# Editing a minibinder against an Aha1-like domain

Our target is a Bacteroidota protein containing an Activator of Hsp90 ATPase homologue 1/2-like C-terminal domain.

The target sequence, which may be just one domain of that protein: MYKKEITIKRSAEKVWEALTHPEKMKKWYFNISNFEAKEGEIFDFVVSITDEVGVHDFRHLFKIVEVIPNKKLKHTWEYPGYSPGISTLTWELTPEGESTKVLLKHEGLENITDEDSRYFSKASFTAGWNDILKEMKENLEKE

The starting minibinder, 64 residues long: LKVIYGAKITERQRRRDIRRAKRLLARKKNPYVRRFLEELIEALERGENPMPSWQIRFQLRILE

A model of the two together, with the target as the first chain:
């Protein structure tokens, strides 16, 4: 399981907008132009990575499981064509004065990881989420 | 048509990413990797983010 907590010097409403509005989301996270935080909706997107073989297109697929506006977004997380497994990603927002505590949980990582893979190791996911959370904080605090 | 990604990175972070990418370019021989690094450096020197900052860091880390 990945679990990390950060504090962002913005209201929970602003953090929620950055997490759920496509035009804000693409500035720090992923480009999912049709995203809606609505239970039961399914979305996919591709992240393209270059290495010595060329360009790899990693398709991500997720289904919204739970939405509590300004507080919680929970969805599945899977890599069709790379792994048959399913994991779960949970974002939790807790107001703390003028700031927001952001908790990210990625459960069931063992269902999608491959330690022989350069890209799907536990270490790769951990480093990726650490970088993404740093970008989230920096993006939101500079507005 | 430009793709707009991420918030503007600080000037300090942009210089660090350029420096790291140039260091890799100096030792990498593979044509796909060299082309990628050249294009990344050019974009960063123009003040552009061709991908989110987390993805820049990820790309540079896997090419180490």
């Amino acid at each position: 399981m990945y679990k990390k907590e950060i504090t962002i010097k913005r209201s929970a409403e602003k953090v929620w907008e950055a997490l759920t509005h496509p035009e804000k989301m693409k500035k720090w996270y992923f480009n999912i132009s049709n995203f809606e935080a609505k239970e039961g909706e399914i979305f996919d997107f591709v992240v393209s990575i270059t290495d010595e073989v060329g360009v790899h297109d990693f398709r991500h697929l997720f289904k919204i499981v739970e939405v509590i506006p300004n507080k919680k977004l929970k969805h599945t997380w899977e890599y069709p064509g790379y792994s048959p497994g399913i994991s779960t990603l949970t974002w939790e927002l807790t107001p703390e004065g003028e700031s927001t505590k952001v908790l990210l949980k990625h459960e069931g990582l063992e269902n999608i990881t491959d330690e022989d893979s350069r890209y799907f190791s536990k270490a790769s996911f951990t480093a990726g989420w650490n970088d993404i959370l740093k970008e989230m904080k920096e993006n939101l605090e500079k507005e | 048509l430009k793709v707009i990604y991420g918030a503007k990175i600080t000037e300090r972070q942009r210089r660090r990413d350029i420096r790291r990418a140039k260091r890799l370019l100096a030792r990498k021989k593979n044509p796909y990797v060299r082309r990628f690094l050249e294009e990344l450096i050019e974009a960063l020197e123009r003040g552009e983010n061709p991908m989110p900052s987390w993805q820049i860091r990820f790309q540079l880390r896997i090419l180490e």

The site has three parts. Target residues K26 to N31 offer lysines followed by aromatic rings. V47 to G54 form strands and a loop, with accessible backbone groups and the acidic D51 and E52. Finally, the target's R118 and Y119 lie in a loop ahead of a helix bearing D131, I132 and E135. The binder meets this surface with helices 2 and 3 and its loops.

All the structures and binding changes we discuss are computed, not measured. Each variant is compared with the parent sequence, meaning the best design so far.

## S53A

We begin in binder helix 3, where S53 grazes the target's E135. Replacing it with alanine is predicted to be neutral. A53 rests against E135, and binder R57 gains a salt bridge to that glutamate, but these contacts bring no clear advantage. The parent sequence stays.

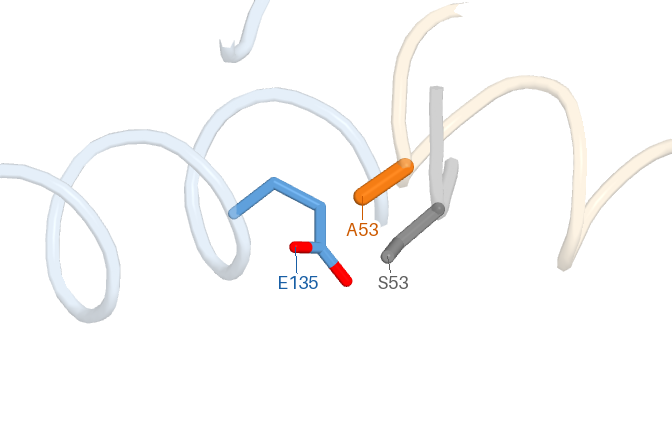
S53A beside target E135, with the old side chain gray, the new one orange and the target blue. Here and below, any dashes link polar atoms that lie close in one sampled model; a bond that most other predictions lack is treated as absent in the text.

## Y32R+Q55A

Y32, in binder helix 2, lies against target V53 and G54, while Q55, in helix 3, hydrogen-bonds to the backbone of target S48. With arginine and alanine in their places, predicted affinity is lower. R32 keeps the ring's neighbors and adds target T50, but A55 has no steady contact. Losing either the ring or the hydrogen bond could be responsible.

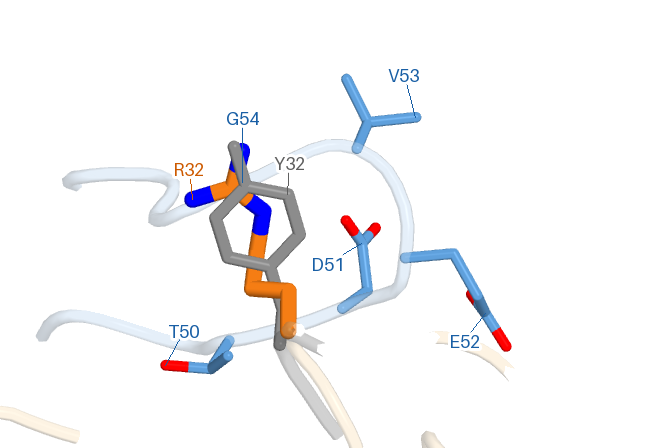
Y32R beside target residues T50 to G54.

## Y5P

Binder Y5 sits in a loop, just within reach of target K26 and K27. Proline leaves predicted binding essentially unchanged. It only brushes K26, which suggests that the tyrosine contributes little in this parent sequence.

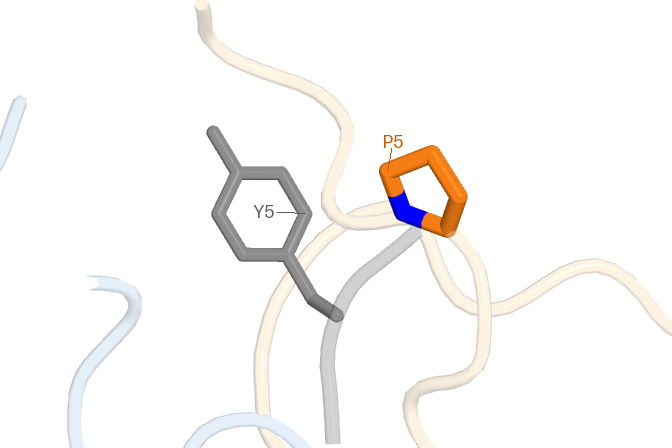
Y5P, with the old binder laid onto the new pose and no target residue close enough to draw.

## F58W

Now we enlarge F58, a helix 3 ring that contacts target I49 and Y119. Tryptophan is predicted to be neutral. It keeps both partners and adds a hydrogen bond to target S124. There seems to be room for a bigger ring but little reward, and phenylalanine stays.

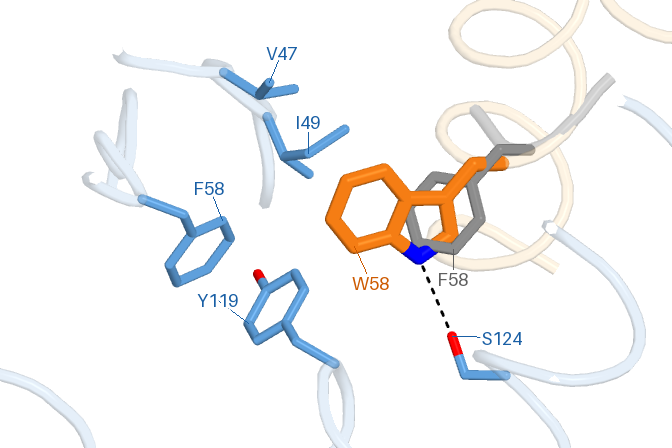
Binder F58W among target V47, I49, Y119, S124 and the target's own F58.

## Y5E

Back at binder Y5, on the fringe of target K26 and K27, we try a negative charge. Predicted affinity is about the same. You might expect a salt bridge to a lysine, but E5 makes no lasting target contact, perhaps because an exposed glutamate is well satisfied by water.

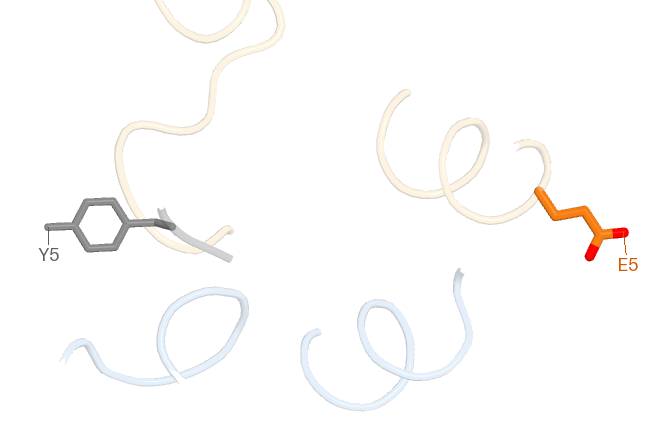
Y5E, with the old binder overlaid on the new pose and no target residue near enough to show.

## K8N+S53A

This variant combines the earlier alanine with an edit at binder loop residue K8. Beforehand, K8 only skims target K142, as S53 does target E135. The pair is predicted to be beneficial, and it becomes the parent sequence.

N8 lies against target K27 and hydrogen-bonds to its backbone. A53 forms a backbone-to-backbone hydrogen bond with K27 and contacts target E135, which again pairs with binder R57. Since S53A alone is neutral, the gain appears to need K8N, by itself or together with the alanine. Removing a positive charge near the target's lysines may let the loop settle closer.

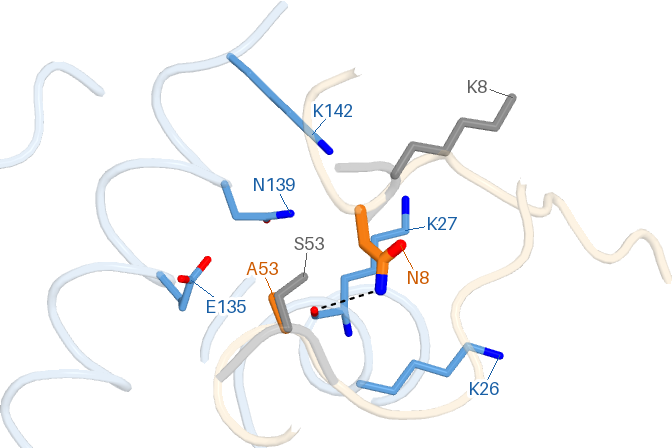
K8N+S53A with target K26, K27, E135, N139 and K142, the old binder laid onto the new pose.

## N30S

N30, in the loop before binder helix 2, touches target E52 and hydrogen-bonds to its backbone. With serine, predicted affinity is higher, so N30S joins K8N and S53A in the parent sequence. S30 preserves the same contacts, and binder K28 now forms a salt bridge with E52. The shorter side chain plausibly lets the loop bring those charges together.

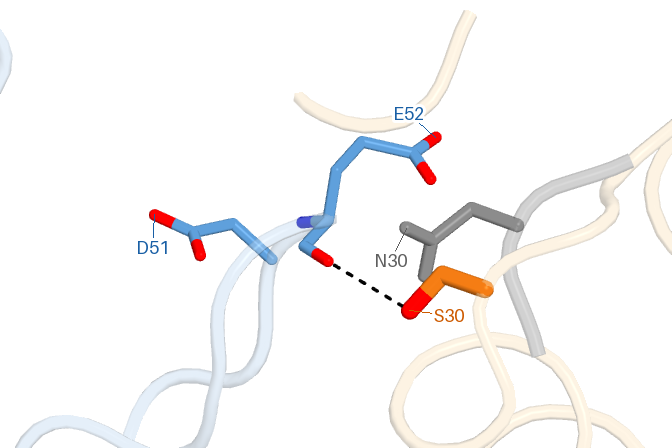
N30S next to target D51 and E52.

## Y5Q+Y32N

In this parent sequence, binder Y5 leans on target K26 and N31 and hydrogen-bonds to N31, while binder Y32 still covers target V53 and G54. Exchanging both rings for amides is predicted to destabilize the complex.

Q5 keeps only faint contact with K26, and binder N8 lets go of target K27. N32 hydrogen-bonds to the backbone of target E52 and V53. Those bonds may not repay the lost ring packing, though we cannot separate the two edits.

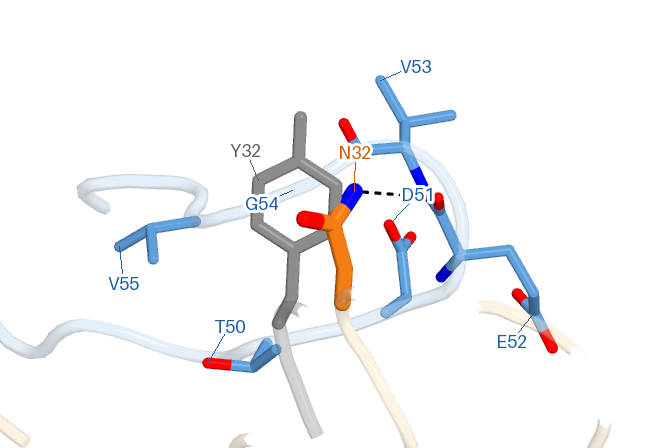
Y32N along target residues T50 to V55.

## Y5W+T10H

Here tryptophan replaces binder Y5 beside target K26 and N31, and histidine replaces T10, a loop residue in marginal contact with target K142. Predicted binding is about unchanged, and neither edit is kept. H10 settles against K142, W5 has no steady partner, and binder N8 loses target K27. Either the changes offset each other or these loop contacts matter only modestly.

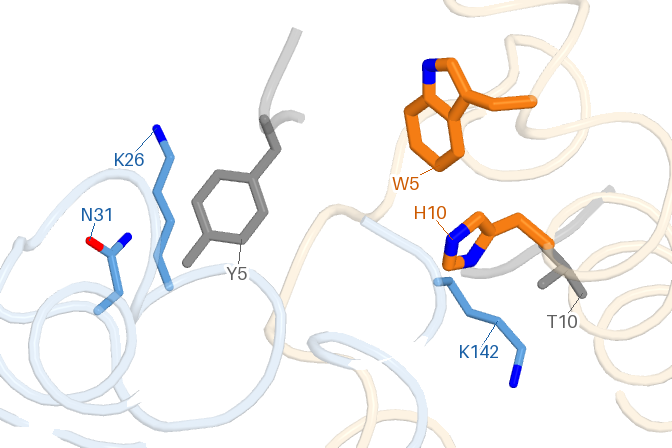
Y5W+T10H with target K26, N31 and K142.

## F58Y

Next we add a hydroxyl to binder F58, the ring against target I49 and Y119. The edit is predicted to be neutral and is not carried forward. Tyrosine holds the same partners, as tryptophan does, so this position seems to accept different aromatic rings.

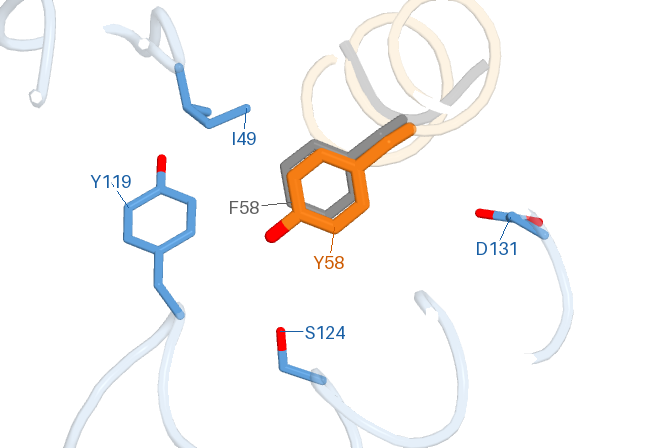
F58Y with target I49, Y119, S124 and D131.

## N8M+Y32R

Binder N8 bonds to the backbone of target K27, and binder Y32 rests on target V53 and G54. With methionine and arginine, predicted binding is reduced. M8 contacts target N139 and K142 instead. R32 meets target T50 and G54 and bonds to the E52 backbone, while binder S30 loses its own bond there. Both Y32R variants have lower predicted affinity, which casts suspicion on that edit, but each carries a second change.

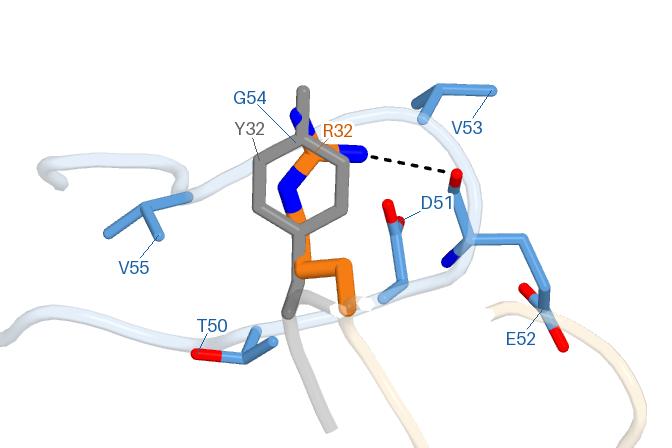
Y32R facing target residues T50 to V55.

## F58M

What happens if binder F58, against target I49 and Y119, becomes a flexible methionine? Predicted affinity is lower. M58 keeps I49 but loses Y119, and binder W54 and Q55 lose packing against the target strand. Given that tyrosine and tryptophan are tolerated, a broad, flat ring probably spans I49 and Y119 better than a hydrophobic chain.

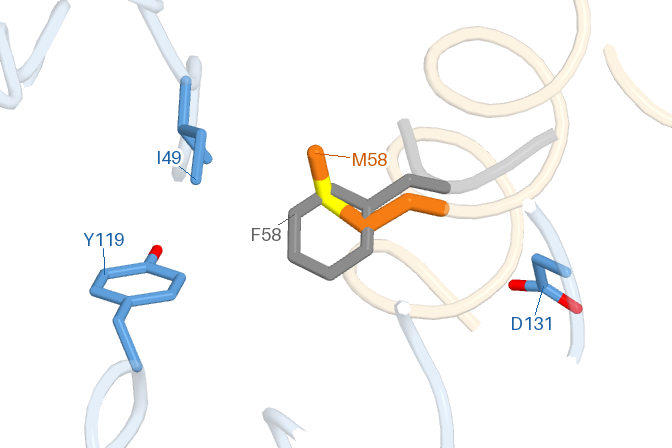
F58M near target I49, Y119 and D131.

## W54I

W54, in binder helix 3, nestles among target Y29, F30, V47 and I132 and hydrogen-bonds to the Y29 backbone. Isoleucine here is predicted to be deleterious. It touches target Y29, D131 and I132, but gives up F30, V47 and the hydrogen bond. It likely lacks the reach of the indole ring, and its side chain has no NH to donate.

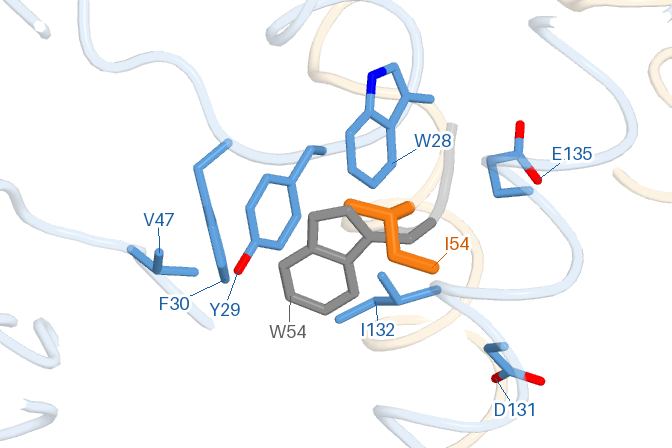
W54I among target W28, Y29, F30, V47, D131, I132 and E135.

## A7Q+V33R

Binder loop residue A7 lightly touches target K27 and N139, and V33, in helix 2, sits against target D51 and E52. With glutamine and arginine, predicted affinity is far lower.

Q7 finds no stable contact. R33 makes a salt bridge with E52, but the packing against D51 disappears, as does binder K28's bridge to E52. The arginine may merely replace an existing charge pair while spoiling a close fit, although A7Q could contribute too.

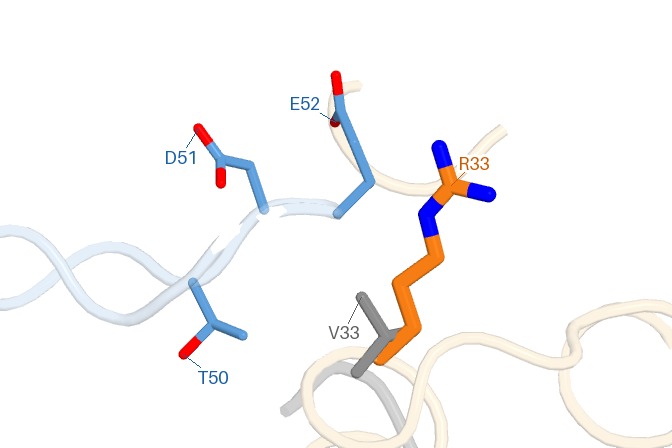
V33R beside target T50, D51 and E52.

## Y32N+V33K

These edits change neighbors in binder helix 2, which together cover target D51 through G54. The combination is predicted to destabilize the complex severely. N32 bonds to the backbone of target E52 and V53, and K33 touches E52 without a salt bridge. Meanwhile, binder K28 and S30 lose their salt bridge and hydrogen bond to E52. A positive charge near an acidic loop apparently cannot substitute for the original fit.

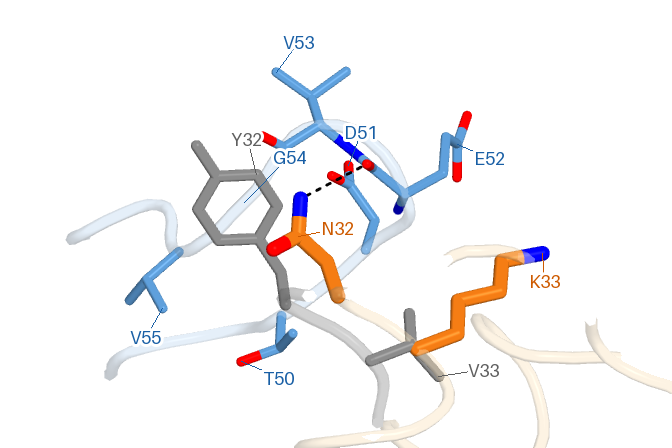
Y32N+V33K along target residues T50 to V55.

## Q55M

Binder Q55 hydrogen-bonds to the backbone of target S48 and lies against I49. With the similarly sized methionine, predicted binding is reduced. M55 contacts target V47 instead, and the hydrogen bond is gone. This suggests that the strand favors a polar partner for its backbone, consistent with the earlier variant containing Q55A.

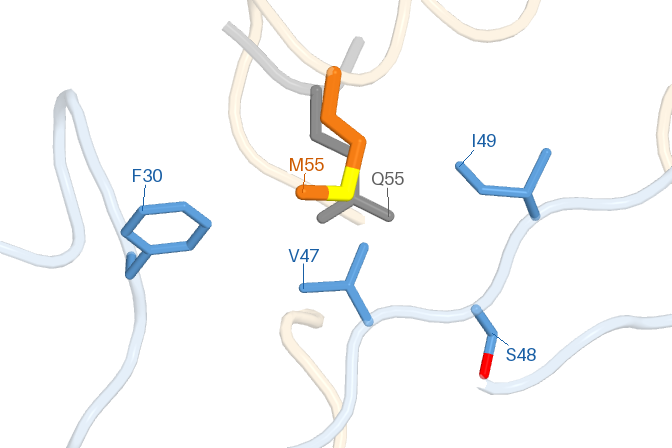
Q55M with target F30, V47, S48 and I49.

## W54L

We return to binder W54, bonded to the target's Y29 backbone and surrounded by Y29, F30, V47 and I132, and try leucine. The edit is predicted to be strongly deleterious. L54 retains Y29, F30 and I132 but loses V47 and the hydrogen bond, and binder P52 slips off target K26 and Y29. Both aliphatic replacements point to a need for the indole, though the contacts do not explain why leucine fares worse than isoleucine.

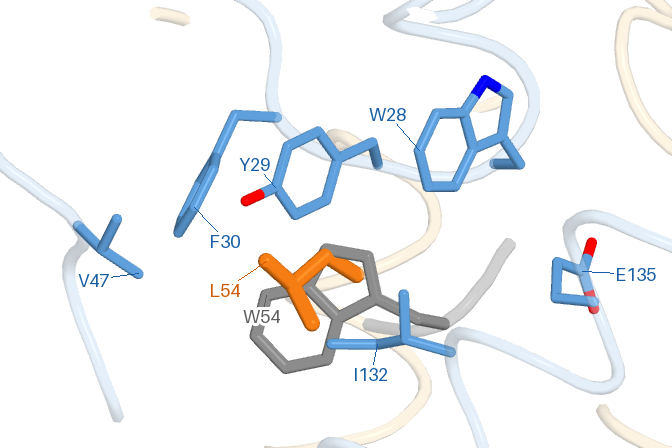
W54L among target W28, Y29, F30, V47, I132 and E135.

## P52W+F58R

P52, just before binder helix 3, fits against target K26, W28, Y29 and F30, while binder F58 spans target I49 and Y119. When they become tryptophan and arginine, predicted binding is greatly reduced.

W52 bonds to the target's K26 backbone and reaches N31, but leaves W28 and Y29. R58 makes only glancing contacts, and binder A53 loses its backbone bond to target K27. Extra bulk at 52 and the missing ring at 58 are both plausible causes.

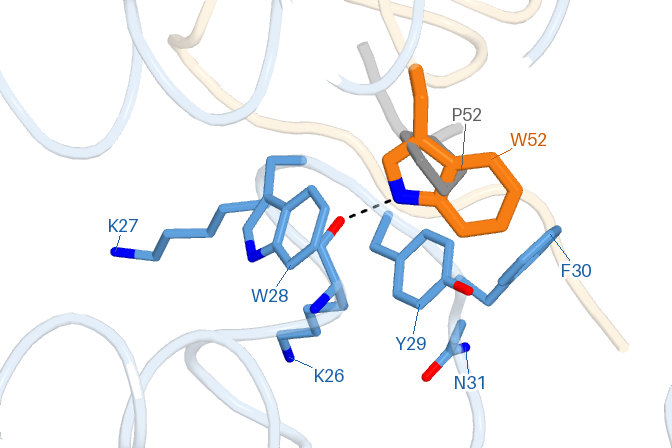
P52W against target residues K26 to N31.

## V33M

This edit lengthens binder V33, against target D51 and E52, without adding charge. Predicted affinity is much lower. M33 contacts target T50 and D51 and leaves E52, while binder N8 and P52 lose packing elsewhere in the site. So an edit at 33 alone can be very costly. As with arginine and lysine, a long side chain may not fit where the compact valine does.

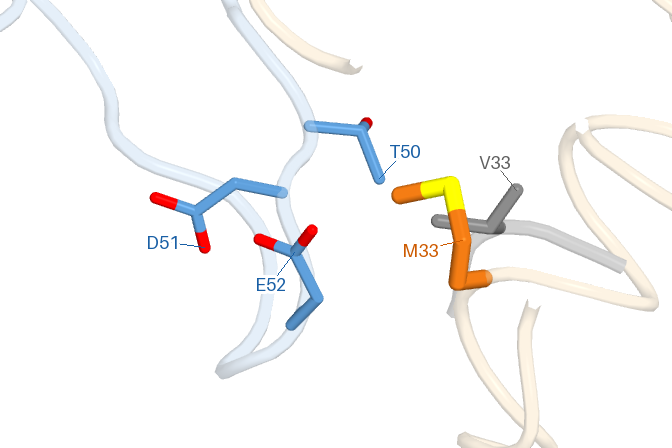
V33M beside target T50, D51 and E52.

## What this target wants from a binder

The best design carries K8N+N30S+S53A. Its predicted binding is far better than that of the starting design, and its interface is modelled with confidence.

Its sequence: LKVIYGANITERQRRRDIRRAKRLLARKKSPYVRRFLEELIEALERGENPMPAWQIRFQLRILE

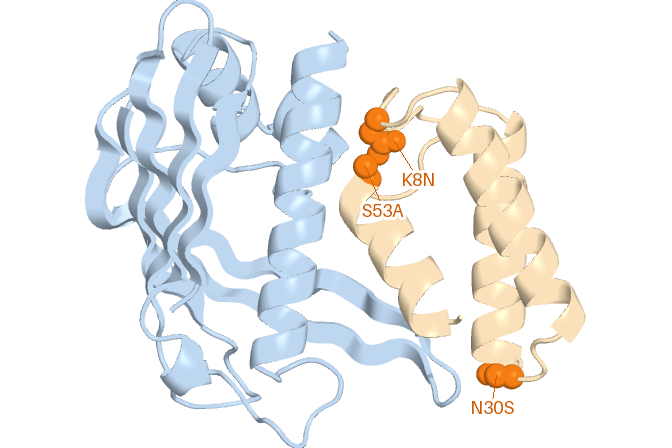
The whole final complex, with the target pale blue, the binder pale orange and the side chains that differ from the start as orange spheres.

Along binder helix 3, the predictions favor tryptophan at 54 for hydrophobic packing and a bond to the target's Y29 backbone, glutamine at 55 for the target's S48 backbone, and an aromatic ring at 58 across target I49 and Y119. Binder R57 and R61 pair with target E135 and D131, although no edit tests them.

Around the target's E52 loop, the predictions favor a small serine at binder position 30, with K28 free to form its salt bridge, and a compact valine at 33. Tyrosine at 32 also looks preferable, though it is only ever edited alongside another residue. The same caution applies near target K26 to F30, where the favored binder has proline at 52 and asparagine at 8 together with alanine at 53. Binder position 5 is comparatively tolerant.

The predictions argue against long side chains at binder position 33, aliphatic replacements at 54, and giving up the amide at 55 or the ring at 58. Several variants gain a hydrogen bond or salt bridge with no rise in predicted affinity, so weigh each new contact against the fit it displaces.